Biochemist: The target is the protocatechuate 3,4-dioxygenase alpha subunit from Lentzea: MTEATPGQTIGPFFHHALAFPGDSELVPFGSAGSVVLHGYVHDGAGDPVPDAMIEIRQSDASGVVPRVGGSLRRRGAGFTGWGRSCTDSAGHYWFSTVEPALPFFAVTVFARGLLDRLFTRIYLPGATDAVDGLVASRESDGRLRFDIHLQGPSETVFLKFPRT

The starting binder is a nanobody of 121 residues: EVQLVESGGGVVQPGGSLRLSCAASGFTFNTPFESWVRQAPGKGPEWVSSIISSSGVTLYADSVKGRFTISRDNSKNTLYLQMNSLRPEDTALYYCARDENKGPNETERVSSQGTLVTVSS

In silico complex, binder last:
């Protein structure tokens, strides 16, 4: 019936809440030992996709994957292993995080024009058993770059999950 | 070819203010991150602040939060750092850096030469 939306706000800033930097900061940007993961999302024509939302999930630096229905809080450090980044007008997304000991990020992509969300992984350079085409580039300052192509000849490999 | 030219450095007493500028000449970057970095004598580079060009999101190192403000004037293709309440530990060579998107999964970082900020009595 009538359902109040807890996050619904009246005012000029409602639409900005979904892209707030806190969602991209699994750890505070600039923290010692942190790493930036970033890249661009393009459609099949090679144009930027400015309304995509990228979600990641990862282990911490010790290999622990938070086990929650949703990103519930953990005792201690508060690392959720979950982050969200909406692309900007150039199709750019970013996260501040730690390098996962399970050497990949699980990625979910939402974008206008997609019938369903898409799943992929972004592997750290050097990861054993990495899927070709899903390995991030390590930039000279230590940042990880991975571009996502939703369709076309350079389309990112998307993963299918078993039904069971 | 794109070059970055910074200005605004100098000598200032503790508690003072300076405003650094970093103007790009040539073509506009397709850059996700525009940053200020500093390097004190005998130390390695220290990230100070970044702005995400298209979203305007600003990020600061803990050591400068509340005292420094990063901003950008797109009409002048210029990045600024307003530094207030300066302390002796802010003494360093300050330079700006911008990423250039060179193609699929390829980023080039362009840095300025730097301008010296000295905070002393």
């Amino acid at each position: 019936m009538t359902e109040a939306t807890p996050g619904q706000t009246i005012g000029p800033f409602f639409h900005h809440a979904l892209a707030f930097p806190g969602d991209s900061e699994l750890v505070p940007f600039g923290s010692a030992g942190s790493v930036v993961l970033h890249g661009y999302v393009h459609d099949g024509a090679g144009d930027p996709v400015p309304d995509a939302m990228i979600e990641i999930r990862q282990s911490d630096a010790s290999g622990v994957v938070p086990r929650v229905g949703g990103s519930l809080r953990r005792r201690g450090a508060g690392f959720t292993g979950w982050g969200r980044s909406c692309t900007d007008s150039a199709g750019h997304y970013w996260f501040s995080t730690v390098e996962p000991a399970l050497p990949f990020f699980a990625v979910t992509v939402f974008a206008r024009g997609l019938l369903d969300r898409l799943f992929t992984r972004i592997y750290l350079p050097g990861a054993t058993d990495a899927v070709d085409g899903l390995v991030a580039s390590r930039e000279s300052d230590g940042r990880l770059r991975f571009d996502i192509h939703l369709q076309g000849p350079s389309e990112t490999v998307f993963l299918k999950f078993p039904r069971t | 070819e794109v070059q970055l030219v910074e200005s605004g450095g100098g000598v200032v007493q503790p508690g003072g203010s300076l405003r650094l500028s970093c103007a790009a000449s040539g073509f506009t970057f397709n850059t996700p991150f525009e940053s200020w970095v500093r390097q004190a004598p005998g130390k390695g580079p220290e990230w100070v602040s970044s702005i995400i060009s298209s979203s305007g999101v600003t990020l600061y190192a803990d050591s400068v939060k509340g005292r420094f403000t990063i901003s950008r004037d797109n009409s002048k293709n210029t990045l600024y750092l307003q530094m207030n309440s300066l302390r002796p530990e802010d003494t360093a060579l300050y330079y700006c850096a911008r990423d250039e998107n060179k193609g699929p999964n390829e980023t080039e970082r362009v840095s300025s030469q730097g301008t010296l900020v000295t905070v002393s009595s």

How does it sit, numbering sequentially along each chain rather than by an antibody scheme?

Structural biologist: The structures and binding effects, however plausible, are all computed rather than measured. The nanobody lies across several strands and their adjoining loops. Its Phe33 rests against target Phe29, Val36, His38, His92 and Trp94, with binder Pro32, Trp47, Ile52 and Leu59 around this largely aromatic patch. Binder Ser54 hydrogen-bonds to target Asp88. The binder's long third loop, from Asp99 to Arg109, meets a charged stretch of the target that includes Glu139, Asp141, Arg143, Arg145 and Asp147.

Biochemist: Taking that as the working design, would it bind better or worse after changing its Pro32 to Ile?

Structural biologist: Far worse, by prediction. Proline lies against target His92, while the mutant has no reliable placement on the target, so the contacts cannot say why.

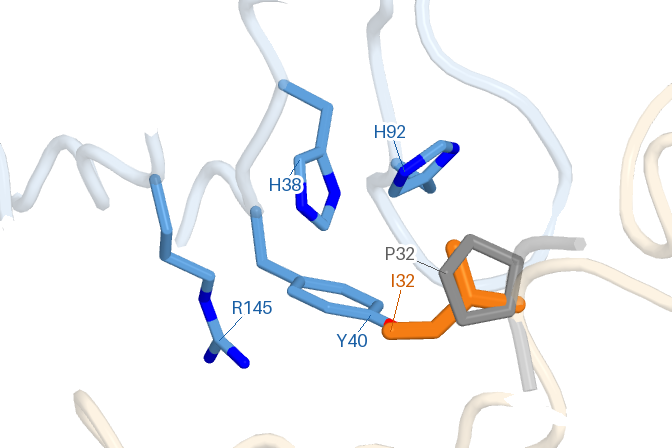
Pro32 to Ile, overlaid on the earlier pose, with the old side chain gray, the new one orange, and target His38, Tyr40, His92 and Arg145 blue. In every panel, a dashed line is a polar contact in that particular model; only those that persist from model to model count as bonds in the text.

Biochemist: Does Thr107 to Tyr make the binder stick better?

Structural biologist: No, predicted binding is much worse. Threonine sits against target Glu139 and hydrogen-bonds to both it and target Arg145. No dependable pose emerges with tyrosine, whose ring probably carries the hydroxyl too far out for those partners.

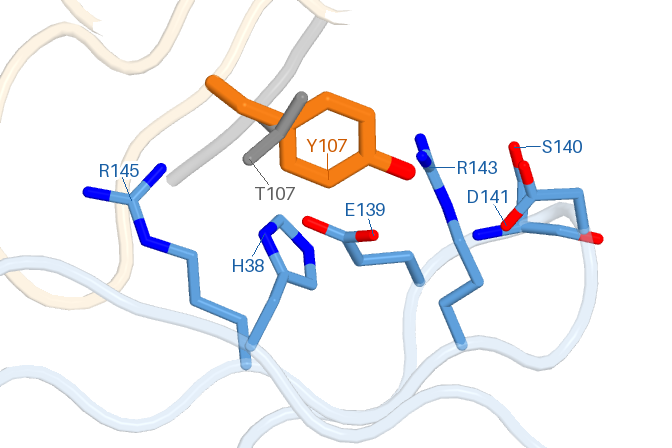
Thr107 to Tyr, overlaid on the earlier pose, near target Glu139, Arg143 and Arg145.

Biochemist: Is the Phe33 to Leu mutant better, worse or the same as the working design?

Structural biologist: Far worse in the model. Phenylalanine spans the target's aromatic patch, including His38, His92 and Trp94. The mutant's position is uncertain, but a smaller, branched side chain may be unable to cover what a flat ring does.

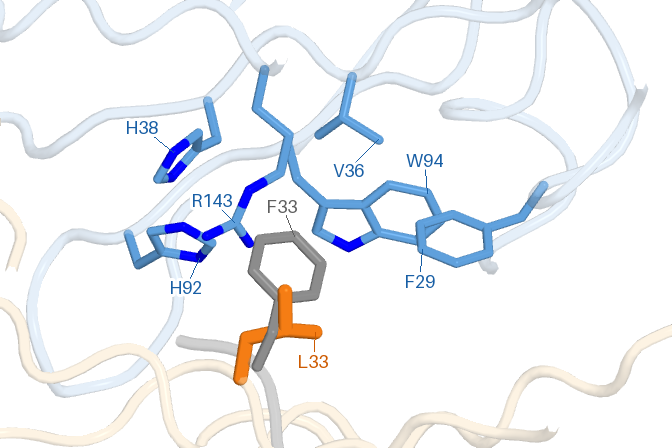
Phe33 to Leu, overlaid on the earlier pose, among target Phe29, Val36, His38, His92 and Trp94.

Biochemist: Would binding be better or worse with Pro32 to Ile and Glu100 to Val together?

Structural biologist: Much worse, the prediction says, so the start remains the working design. Pro32 touches target His92, and Glu100 has no consistent partner. The mutant cannot be placed with confidence, so adding valine does not rescue isoleucine here.

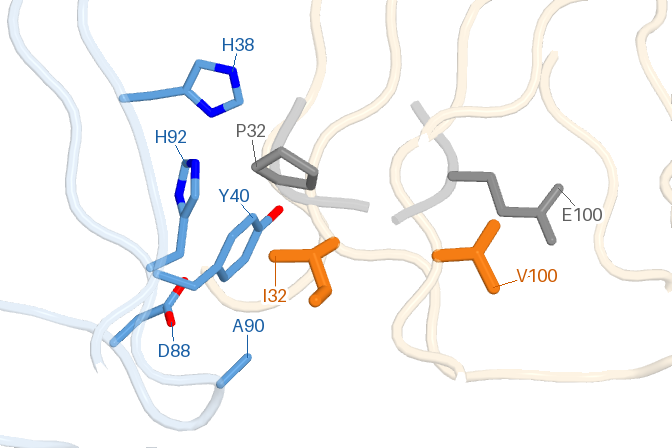
Pro32 to Ile and Glu100 to Val, with target His38, Tyr40 and His92.

Biochemist: Do Ser53 to Val and Val57 to Ile help the binder stick?

Structural biologist: Yes, they improve predicted binding, and both enter the working design. Position 53 has no lasting target contact before or after, and position 57 only grazes target Trp94 either way. Between them, however, binder Ser55 now settles against target Asp88. The more hydrophobic pair may adjust how this loop sits, though neither edit can be credited alone.

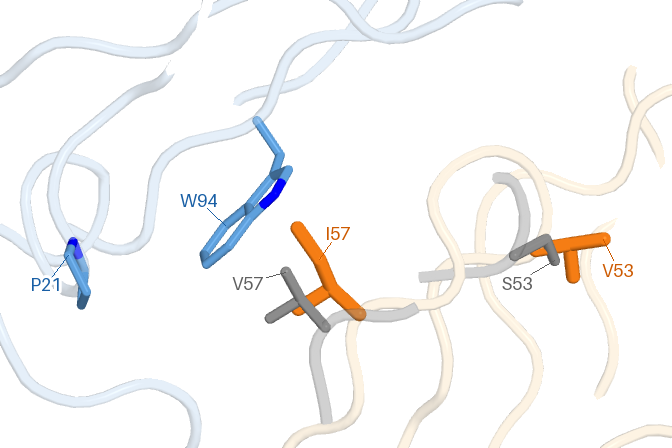
Ser53 to Val and Val57 to Ile, with target Pro21 and Trp94.

Biochemist: Is Asn105 to Tyr better, worse or the same against that design?

Structural biologist: Far worse, as modelled. Asn105 nestles against target Asp147, with hydrogen bonds from its own backbone to target Ser137 and Asp147, and to the backbone of Asp147 too. Tyrosine yields no trustworthy pose. Its bulk may prevent the close approach these bonds need.

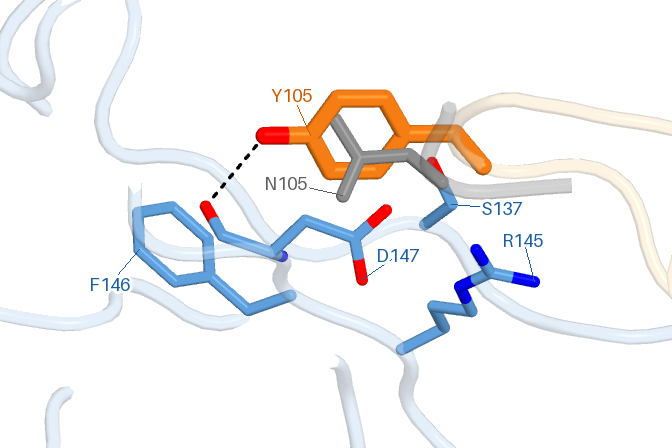
Asn105 to Tyr, beside target Ser137, Arg145, Phe146 and Asp147.

Biochemist: Would it bind better or worse after Glu106 to Ser and Thr107 to Ser?

Structural biologist: Predicted binding is far worse. The backbone of Glu106 hydrogen-bonds to target Arg145, whereas Ser106 only brushes target Ser137 and Arg145. Ser107 keeps threonine's bond to target Glu139, but loses the packing there and the bond to Arg145. Binder Gly103 also lets go of that arginine, while binder Ser55 and Leu59 part from target Asp88 and Trp94, respectively. The network around the arginine seems to matter, but the edits' effects cannot be separated.

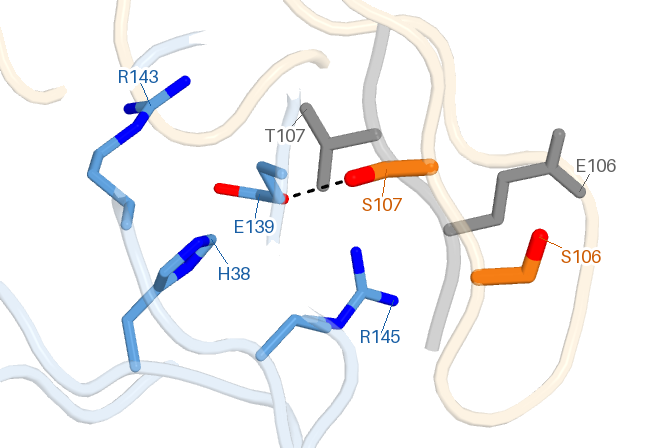
Glu106 to Ser and Thr107 to Ser, with target Glu139, Arg143 and Arg145.

Biochemist: Does Pro32 to His improve binding?

Structural biologist: No, it is expected to weaken it greatly. In the working design, proline fits against target His38, Tyr40 and His92. The mutant has no convincing placement, perhaps because a polar ring fits poorly among those rings.

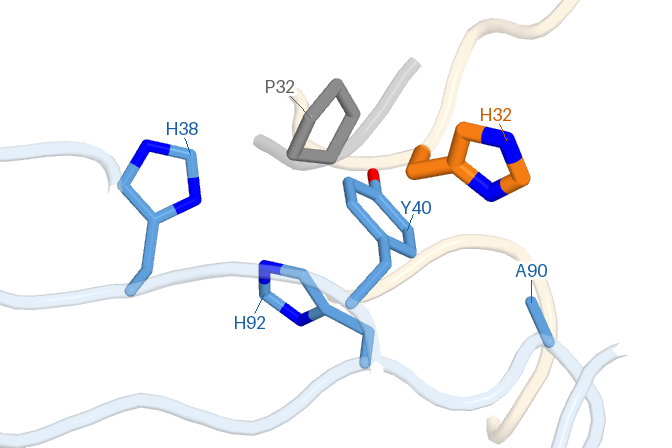
Pro32 to His, near target His38, Tyr40 and His92.

Biochemist: How does a mutant with Leu59 to Tyr and Asn105 to Val compare?

Structural biologist: It is predicted to be far worse. Leu59 contacts target Phe29 and Trp94, and Asn105 bonds to target Ser137 and Asp147. Tyrosine adds bulk and valine removes a polar amide. Either could be responsible, and there is no reliable pose to help decide.

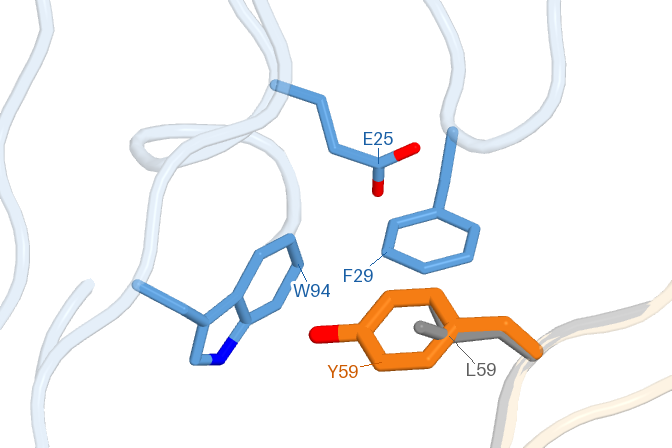
Leu59 to Tyr, overlaid on the earlier pose, near target Glu25, Phe29 and Trp94.

Biochemist: Better or worse after Ser54 to Lys?

Structural biologist: Much worse, by computation. Lysine still touches target Asp88, but serine's hydrogen bond disappears and no salt bridge replaces it. Binder Asn101 gains contact with target Tyr40, while binder Ser55, Leu59 and Asn105 lose target Asp88, Trp94 and Ser137, respectively. A short hydrogen-bond donor apparently suits this spot better than a long chain with a complementary charge.

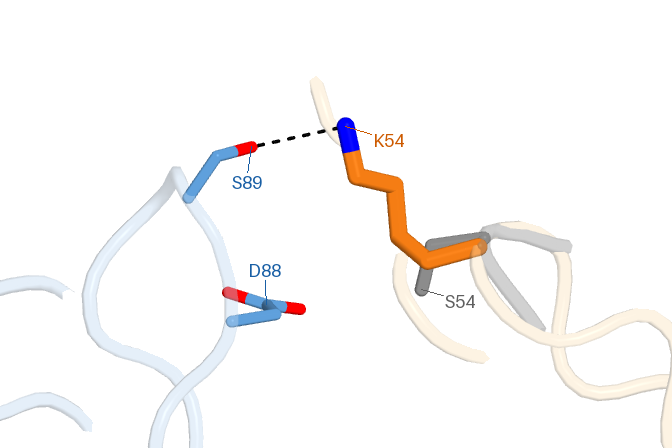
Ser54 to Lys, with the old binder overlaid on the new pose, beside target Asp88 and Ser89.

Biochemist: Does Ile57 to Pro make it stick better?

Structural biologist: No, modelled binding falls sharply. Isoleucine only skims target Trp94 and the mutant has no clear pose, so contacts explain little. Proline restricts the backbone and removes its amide hydrogen, which might distort the neighbouring loop.

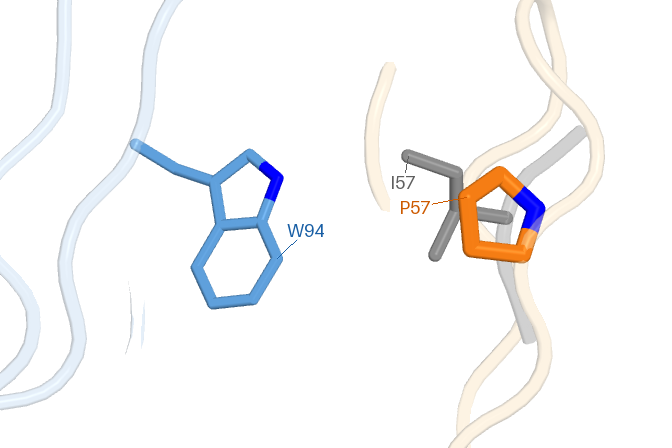
Ile57 to Pro, beside target Trp94.

Biochemist: With Val53 and Ile57 present, is Pro32 to Ile better, worse or the same?

Structural biologist: Better, by prediction, and it joins the working design. Isoleucine meets target His38, Tyr40 and His92 just as proline does, while binder Phe33 loses contact with target Phe29, Val36 and His92. Those contacts do not explain a gain. Since the same edit fares badly in the starting design, its value appears to depend on the changes at positions 53 and 57.

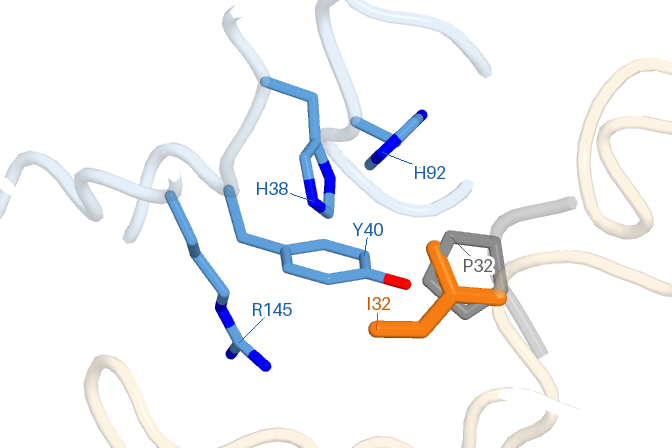
Pro32 to Ile, with target His38, Tyr40, His92 and Arg145.

Biochemist: Would it now bind better or worse after Glu100 to Val?

Structural biologist: Better in the model, so valine is carried forward. Neither residue holds a steady contact with the target, but binder Phe33 regains target His92. Removing a charge or adding a branched side chain may help indirectly by shaping the third loop.

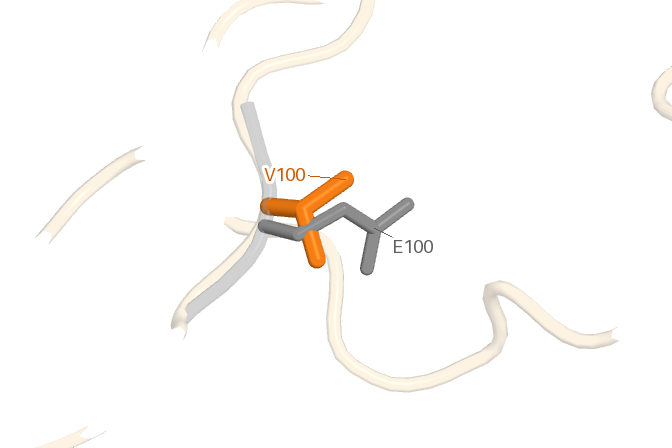
Glu100 to Val, with no target residue near enough to draw.

Biochemist: Do Gly103 to Ser and Asn105 to Gly strengthen binding?

Structural biologist: No, predicted binding is far worse, and the binder adopts a different pose. Gly103 bonds through its backbone to target Arg145, and Asn105 to target Ser137 and Asp147. In the mutant, Ser103 merely grazes target Val68, and Gly105 target Arg57 and Trp82. Moving the flexible glycine may disfavor the loop shape that makes those bonds, though either edit could be the cause.

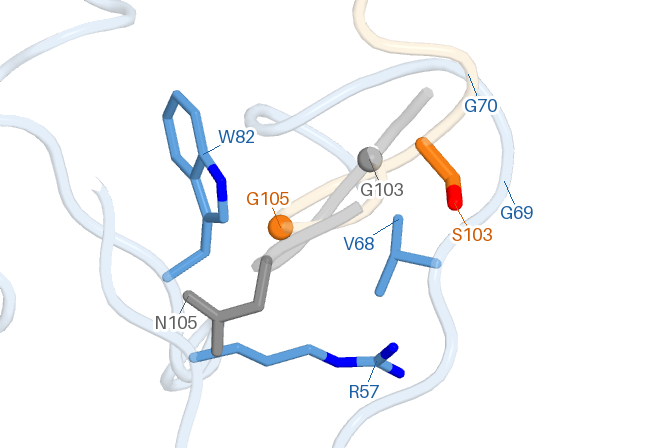
Gly103 to Ser and Asn105 to Gly, with the old binder overlaid on the new pose, near target Arg57, Val68 and Trp82.

Biochemist: Is Ile32 to His better, worse or the same?

Structural biologist: Far worse, as computed. Isoleucine rests against target His38, Tyr40 and His92, and histidine again leaves the placement unresolved. That is consistent with this site preferring a compact, nonpolar side chain.

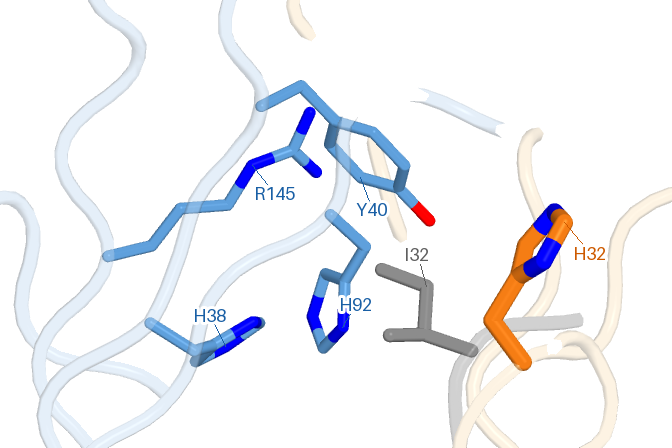
Ile32 to His, overlaid on the earlier pose, among target His38, Tyr40 and His92.

Biochemist: Would binding be better or worse after Ile32 to Leu?

Structural biologist: Much worse, according to the prediction. Leucine keeps target Tyr40 but loses target His38 and His92, and binder Ser55 comes away from target Asp88. The two side chains are isomers, so the place where they branch probably matters as well as their hydrophobicity.

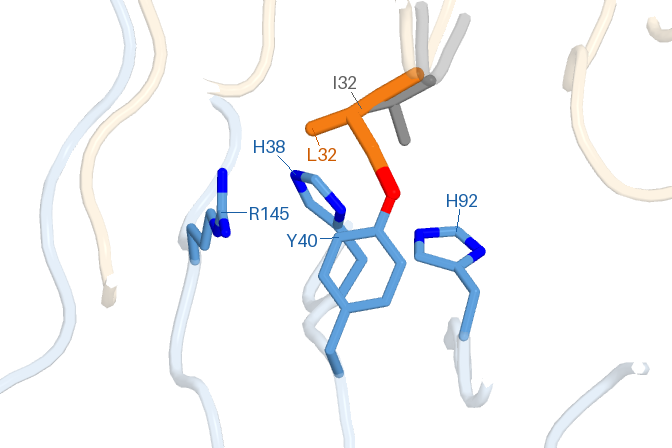
Ile32 to Leu, with target His38, Tyr40 and His92.

Biochemist: Do Ser55 to Asp and Arg109 to Lys make the binder stick better?

Structural biologist: No, expected binding is far worse, and the pose shifts. Where serine leans on target Asp88, aspartate brings like charges together. Lys109 behaves much as arginine does, keeping the packing and salt bridge with target Asp141 and staying near the positive target Arg143. Repulsion at position 55 is the likelier cause, although no mutant isolates it.

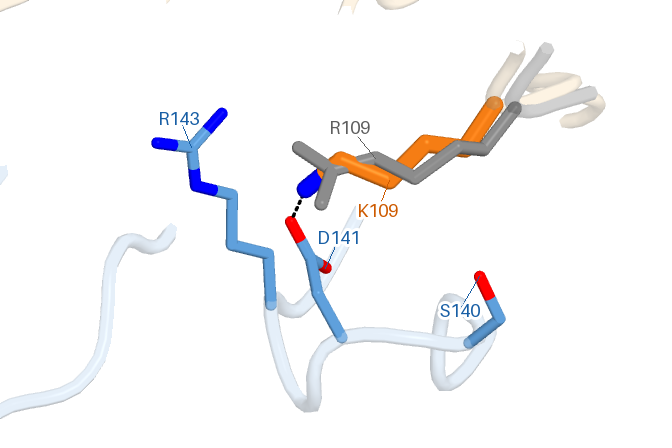
Arg109 to Lys, near target Ser140, Asp141 and Arg143.

Biochemist: Which design comes out best overall?

Structural biologist: The one carrying Pro32 to Ile, Ser53 to Val, Val57 to Ile and Glu100 to Val. It is predicted to bind far better than the start, with a confidently modelled interface. Its sequence is: EVQLVESGGGVVQPGGSLRLSCAASGFTFNTIFESWVRQAPGKGPEWVSSIIVSSGITLYADSVKGRFTISRDNSKNTLYLQMNSLRPEDTALYYCARDVNKGPNETERVSSQGTLVTVSS

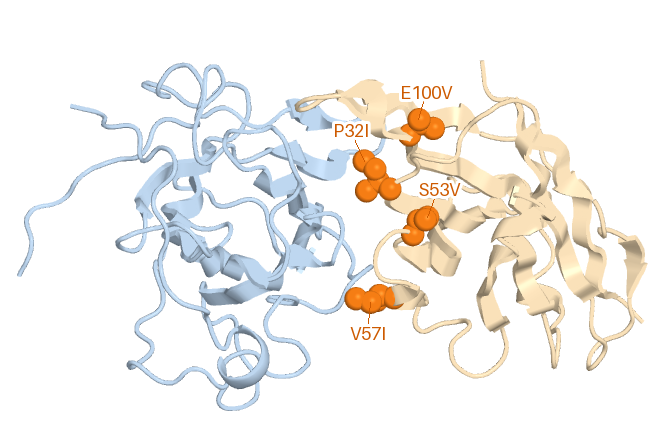
The whole final complex, with the target pale blue, the binder pale orange, and side chains that differ from the start as orange spheres.

Biochemist: So what does this target want from a binder?

Structural biologist: The predictions favor closely fitting hydrophobic side chains on its aromatic patch. Binder Ile32 covers target His38, Tyr40 and His92, with the ring of binder Phe33 alongside. Binder Trp47 and Leu59 meet target Phe29, and binder Ile52 meets target Trp94. Beside target Asp88, small, neutral, polar residues are favored, as in binder Ser54 and Ser55.

Along the charged stretch, the predictions favor preserving the hydrogen bonds from binder Asn101, Gly103, Asn105, Glu106 and Thr107 to target Ser137, Glu139, Arg145 and Asp147. Many involve backbone, so loop shape probably counts. Binder Asp99 and Arg109 add salt bridges to target Arg143 and Asp141, respectively.

The binder's Val53 and Ile57, as a pair, and Val100 are favored despite little direct contact, and Ile32 helps only with that pair present. The predictions argue against histidine or leucine at binder position 32, leucine at 33, lysine at 54, proline at 57, tyrosine at 105 or 107, and probably a negative charge at 55.